# Design review: a nanobody against a Tenacibaculum DUF4174 protein

The target was a DUF4174 domain-containing protein from an unclassified Tenacibaculum.

Target sequence: MKNTVLIILFLAGIHQMFSQELDLPEYEWKNRVVLIITNGNSSLRKQQLYELHSSLREFEERKLAFFEIQPQRYRRISLKLKTENQDNWIYSEQPYEKYKSKKSKFKVLLIGLDGGIKNKRTKKIFTQKELFSIIDGMPMRRRELKRNH

Starting nanobody, numbered sequentially along the chain: QVQLVESGGGLVQAGGSLRLSCAASGRTSSIERMGWFRQAQGKEREFVATILLSDGRTYYTNSVKGRFTISRDDATNTVYLQMNSLKPEDTAIYYCAARTRPRIDSNGLDSATIYWGQGTQVTVSS

Here is the predicted structure of the unmutated complex.
Amino acid sequence: MKNTVLIILFLAGIHQMFSQELDLPEYEWKNRVVLIITNGNSSLRKQQLYELHSSLREFEERKLAFFEIQPQRYRRISLKLKTENQDNWIYSEQPYEKYKSKKSKFKVLLIGLDGGIKNKRTKKIFTQKELFSIIDGMPMRRRELKRNH
Amino acid sequence: QVQLVESGGGLVQAGGSLRLSCAASGRTSSIERMGWFRQAQGKEREFVATILLSDGRTYYTNSVKGRFTISRDDATNTVYLQMNSLKPEDTAIYYCAARTRPRIDSNGLDSATIYWGQGTQVTVSS
């Protein structure tokens, strides 16, 4: 009995580790997703993370979810805490290998509600203003705005 | 060119069940995933469930987990939505959707197409 419970909990723990892989289809039609893919602590990484320090209401209104992906780990960024002080990493190489840039240590992807990649940056960040402008031009976002006005 | 035809909607009492069907025809070999959306009067169209045709993984919006099951018939390009324990809040027009396999352009951006059915009404009376 006790050994069976420990084995089940251990297997459930292993399953939970693998089920913690970044599974973007789970977010389709729930969130617009920004993937911040970094290798090292570049100036671009620091600047991009800094853009997340404010505008929580505007990010939530647009259903934005932010993830940072590094070679051996990734995280969902909490918009309520300072991004650089969060310790919620999930250790896995899979997301970086899937989304990495072959030539750059910095890449940001904007993914729409339909799961499609709508915009990409490797040599500069997305500012808050740019993110909002791009999203507000999307068909699904225009529909959301018309309902509220 | 993909055409989607929904069926199986109707009126049902709260706690009851319905099974929706969506048959895909035309150039169906390019379809990567199929799913169900719903739109209640005065609300935005919302995601209900999707199934990935490559490996059968399924995804649900939180409000339907444990009550709705999406499935497919591999031979006929048909997906089903089994809706159990229906609530008045489930009243909506239900739309089938199919998304093609993305074609990544030279800029690394997706160019996938989403096809929609015409919808089938589900009404759950209390």
């Amino acid at each position: 009995m006790k050994n069976t419970v420990l084995i089940i909990l251990f297997l459930a723990g292993i399953h939970q580790m693998f089920s913690q892989e970044l599974d973007l289809p789970e977010y389709e039609w729930k969130n617009r997703v920004v993937l911040i893919i970094t290798n090292g602590n570049s100036s671009l990484r620091k600047q991009q993370l800094y853009e997340l320090h404010s505008s929580l209401r505007e990010f939530e209104e647009r259903k934005l979810a932010f993830f940072e992906i590094q070679p051996q780990r990734y995280r969902r960024i909490s918009l309520k805490l300072k991004t650089e002080n969060q310790d919620n990493w999930i250790y896995s190489e899979q997301p970086y290998e899937k989304y990495k840039s072959k030539k750059s240590k910095f890449k940001v992807l904007l993914i729409g509600l339909d799961g499609g990649i709508k915009n990409k940056r490797t040599k500069k960040i997305f500012t808050q203003k740019e993110l909002f402008s791009i999203i507000d031009g999307m068909p699904m976002r225009r529909r959301e705005l018309k309902r509220n006005h | 060119q993909v055409q989607l035809v929904e069926s199986g909607g109707g009126l049902v009492q709260a706690g009851g069940s319905l099974r929706l069907s969506c048959a895909a025809s035309g150039r169906t070999s390019s379809i990567e995933r199929m799913g169900w959306f719903r739109q209640a009067q005065g609300k935005e169209r919302e995601f209900v469930a999707t199934i990935l045709l490559s490996d059968g993984r399924t995804y649900y919006t939180n409000s339907v987990k444990g009550r709705f099951t999406i499935s497919r018939d591999d031979a006929t390009n048909t997906v089903y939505l089994q809706m159990n324990s229906l609530k008045p809040e489930d009243t909506a027009i239900y739309y089938c959707a199919a998304r093609t396999r993305p074609r990544i352009d030279s800029n690394g951006l997706d160019s996938a197409t989403i096809y929609w059915g015409q919808g089938t009404q589900v009404t759950v009376s209390s």

All structures, and every effect of a substitution on binding, were computed rather than measured.

## 1. L52I

Binder L52, in CDR2, only grazed target P25. The L52I form of the binder was predicted to grip the target more tightly than the starting design, and became the running best. I52 packed against P25, probably because branching nearer the backbone brought nonpolar surface up to the proline ring.

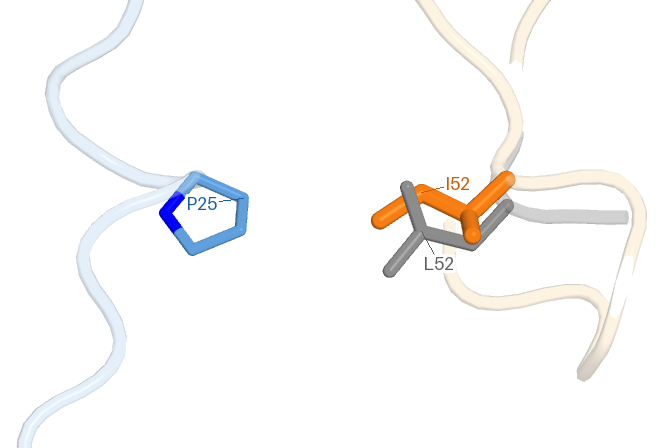
L52I beside target P25, with the old side chain gray, the new one orange and target residues blue. Here and below, any dashes link polar atoms that lie close in one sampled model; some don't hold up in repeat predictions, and the text doesn't count them.

## 2. T50S

The binder was altered by T50S, at a CDR2 position with no steady target contact. Its predicted grip was thereby tightened, and the substitution was kept. S50 packed against target W29, while binder R33 gained packing with target E28 and W29 and a hydrogen bond to the target P25 backbone. Binder E44, I52 and Y59 stopped packing against target R147, P25 and D23, respectively. Removing a methyl group may have let W29 settle more snugly.

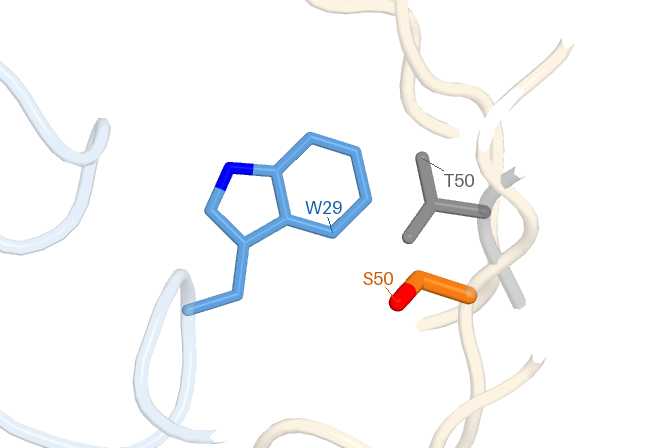
T50S beside target W29.

## 3. D110F

Binder D110, in CDR3, lay against target G116 and hydrogen-bonded to the target I117 backbone through both backbone and side chain. With D110F swapped in, the mutant ended up a weaker predicted binder than the running best and was dropped. F110 kept the backbone pairing and touched target G115, G116 and I117, but the side-chain hydrogen bond vanished, as did contacts from binder Q39 and R45 to target K146 and R143. A bulky nonpolar ring probably suited this stretch of target backbone poorly.

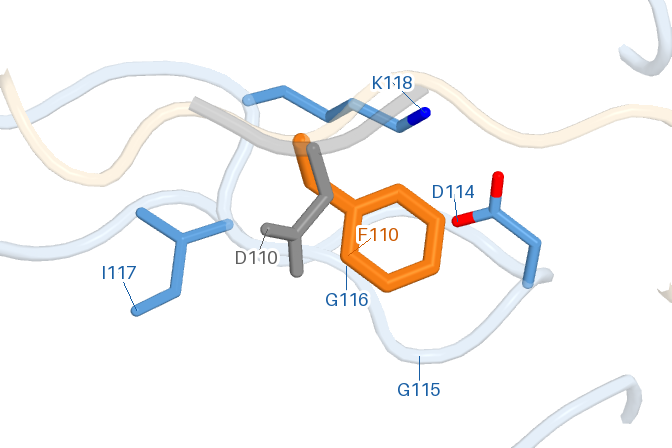
D110F with target D114, G115, G116, I117 and K118.

## 4. R33L

Binder R33, in CDR1, formed a salt bridge with target E28, packed against E28 and W29, and hydrogen-bonded to the P25 backbone. The R33L form was expected to hold the target less tightly and was not kept. Leucine preserved the packing but neither polar interaction, suggesting that arginine's charged tip mattered.

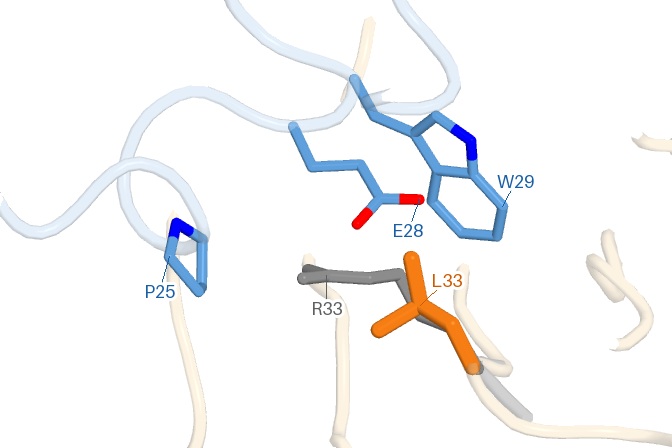
R33L with target P25, E28 and W29.

## 5. Y59F

The binder was altered by Y59F, which removed the hydroxyl from a CDR2 ring resting on target P25 and E26. Its modelled grip tightened, making this mutant the running best. F59 retained both contacts. Elsewhere, binder D110 and I114 gained packing with target I117 and W29, respectively, while binder G42 lost a hydrogen bond to target R147. The hydroxyl may have been costly to shield from water without a steady partner.

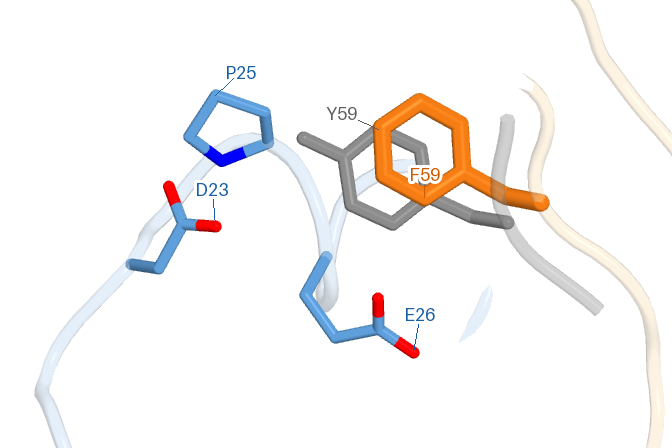
Y59F with target D23, P25 and E26.

## 6. F59L

Binder F59 now lay against target P25 and E26. Swapping in F59L left a far weaker binder in the prediction, so F59 stayed. No reliable bound arrangement emerged, leaving the new contacts unknown. Since tyrosine and phenylalanine had both been accommodated, the site probably needed a flat aromatic face.

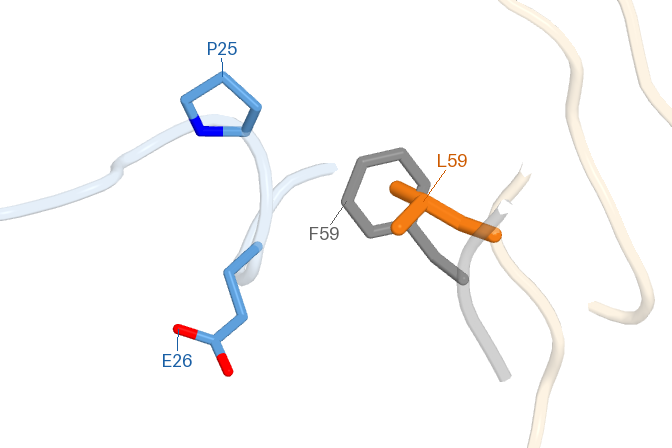
F59L beside target P25 and E26.

## 7. R57I

Binder R57, in CDR2, formed a salt bridge with target D23. The R57I form was predicted to grip less tightly and was set aside. I57 found no lasting target contact, and binder R45 stopped packing against target R143. Losing the charge pair was the likely cause.

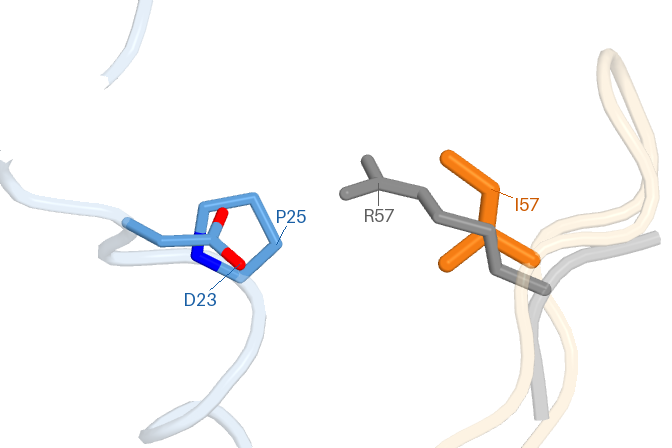
R57I near target D23 and P25.

## 8. G35F

The binder was altered by G35F, placing a large ring where a CDR1 glycine had just brushed target W29. Its computed grip was greatly loosened, and glycine was retained. F35 packed against W29, and binder I52 and F59 gained contacts with target P25 and D23. However, binder R33 lost its W29 packing and P25 hydrogen bond, and binder F37 lost contact with target M140. The ring probably crowded the space that W29 occupied.

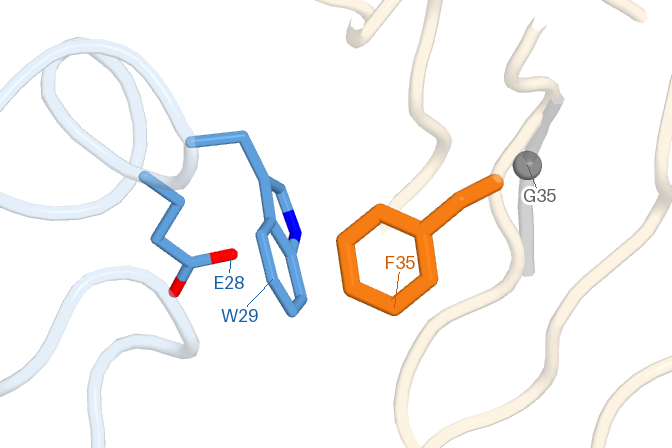
G35F with target E28 and W29, the old binder laid onto the new pose.

## 9. N107D

Binder N107, in CDR3, hydrogen-bonded through its backbone to target K120. With N107D swapped in, the mutant was predicted to bind much like the running best and was not adopted. The bond persisted, as suited a backbone interaction, and the added negative charge formed no salt bridge with the lysine.

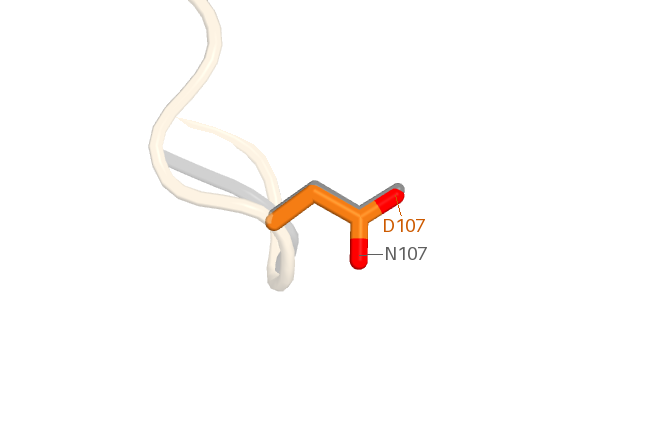
N107D, with no target residue close enough to be drawn.

## 10. D110N

In the running best, binder D110 packed against target G116 and I117, and its backbone hydrogen-bonded to target I117 and K118. The D110N form was predicted to grip about as tightly, so D110 stayed. N110 kept those bonds and the G116 contact, though not the I117 packing. Binder L109 gained contact with target K120, while binder I114 lost target W29. The negative charge appeared dispensable when size and polarity were preserved.

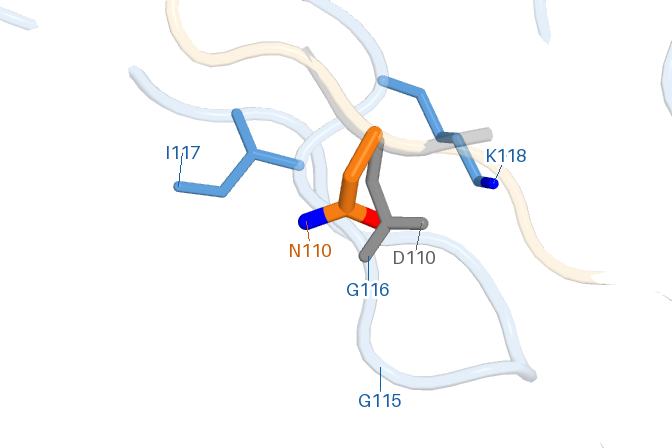
D110N with target G115, G116, I117 and K118.

## 11. D110M

The binder was altered by D110M, at the same CDR3 position alongside target G116, I117 and K118. Its predicted hold loosened, and the mutant was dropped. M110 kept the packing and the I117 backbone pairing but lost the K118 hydrogen bond. Contacts elsewhere changed as they had with asparagine, pointing to a local cause. Together, the substitutions here suggested a preference for short, polar side chains.

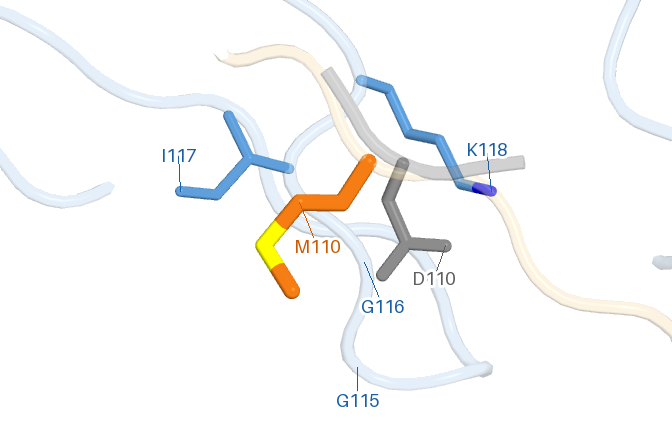
D110M with target G115, G116, I117 and K118.

## 12. A97F

Binder A97, at the start of CDR3, touched target W29. Swapping in A97F gave a weaker predicted binder, so alanine remained. F97 still touched W29, but binder R33 and S50 no longer did, and R33 lost its hydrogen bond to target P25. As with G35F, added bulk seemed to unseat the tryptophan.

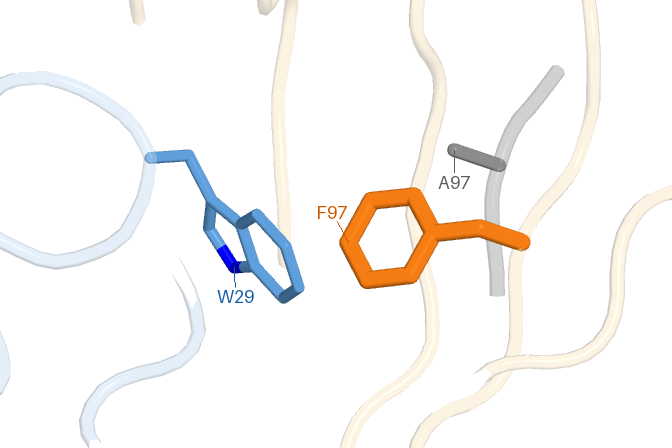
A97F beside target W29.

## 13. S50D

Binder S50, in CDR2, also sat against target W29. The S50D form was predicted to grip far less tightly and was discarded. The mutant could not be placed on the target with confidence, so contacts offered no explanation. Burying a negative charge beside the tryptophan would plausibly have cost much more than threonine's extra methyl group.

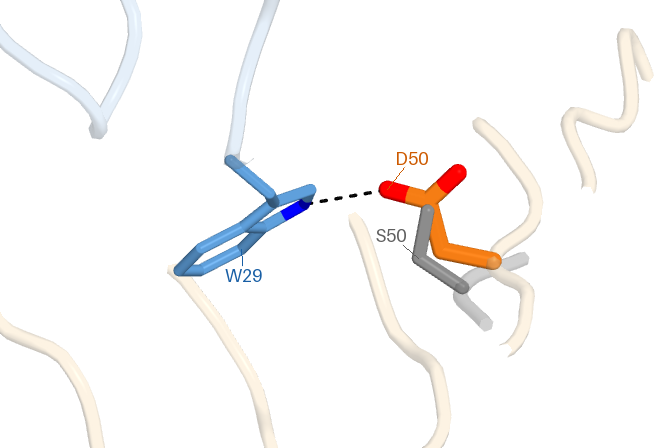
S50D beside target W29.

## 14. R57L

The binder was altered by R57L, again replacing the CDR2 partner of target D23. Its modelled grip was thereby loosened, and R57 stayed. L57 made no stable target contact, and binder D110 lost its packing against target I117. The agreement with isoleucine supported a role for the salt bridge.

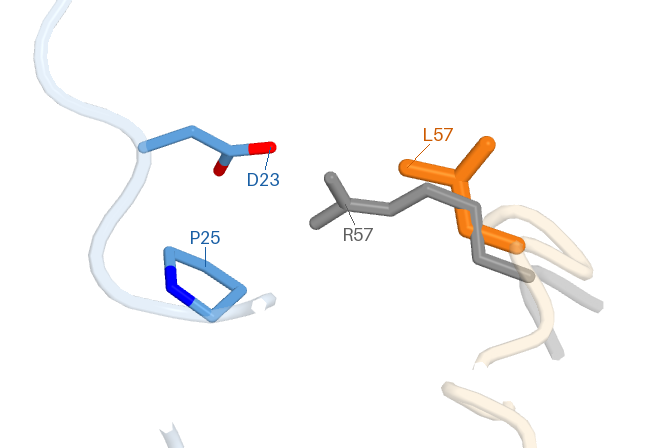
R57L near target D23 and P25.

## 15. R33Y

Binder R33 linked CDR1 to target P25, E28 and W29. With R33Y swapped in, the mutant ended up a much weaker predicted binder and was rejected. Its placement was too uncertain to read contacts from. Like leucine, tyrosine could not supply the E28 salt bridge, and its rigid ring may also have crowded W29.

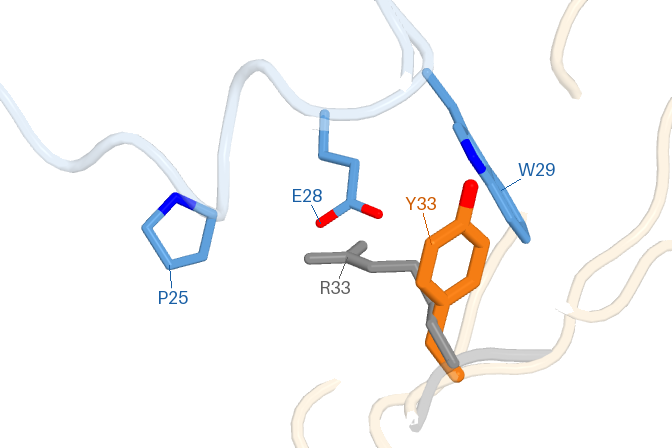
R33Y laid onto the earlier design's pose, with target P25, E28 and W29.

## The final design and what the target wanted

The best design carried L52I, T50S and Y59F. It was predicted to bind far better than the start, with a confidently modelled interface.

Final sequence: QVQLVESGGGLVQAGGSLRLSCAASGRTSSIERMGWFRQAQGKEREFVASIILSDGRTFYTNSVKGRFTISRDDATNTVYLQMNSLKPEDTAIYYCAARTRPRIDSNGLDSATIYWGQGTQVTVSS

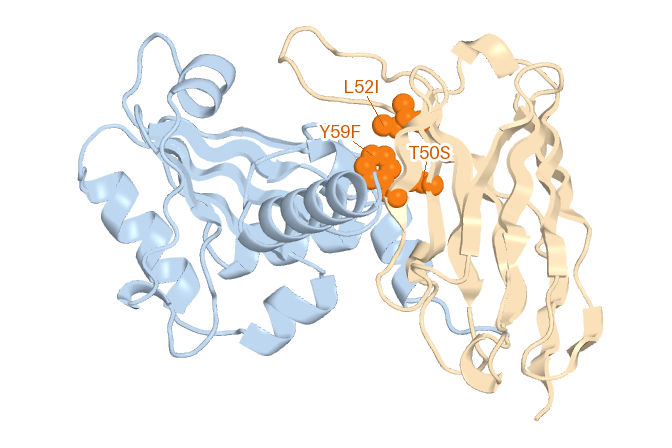
The whole final complex, with the target pale blue, the binder pale orange and side chains that differ from the start as orange spheres.

The predictions favored an uncrowded pocket for target W29, lined by binder R33, F37, F47, S50, A97, R99 and I114. Small, uncharged residues did best at binder positions 35, 50 and 97. Nearby, the predictions preferred arginine at binder 33 and 57, facing target E28 and D23, and phenylalanine at 59, against target P25 and E26. Isoleucine was favored at 52, although its P25 contact did not persist.

Binder CDR3 met target G116 to K120 largely through backbone hydrogen bonds and L109 packing, and accepted aspartate or asparagine at 107 and 110. Binder R99 and E44 formed salt bridges with target E28 and K63, and binder W116 packed against target M140 and R143, but these positions were never varied.

The predictions argued against bulky rings at binder 35 or 97, a negative charge at 50, leucine at 59, large nonpolar residues at 110, and giving up R33 or R57.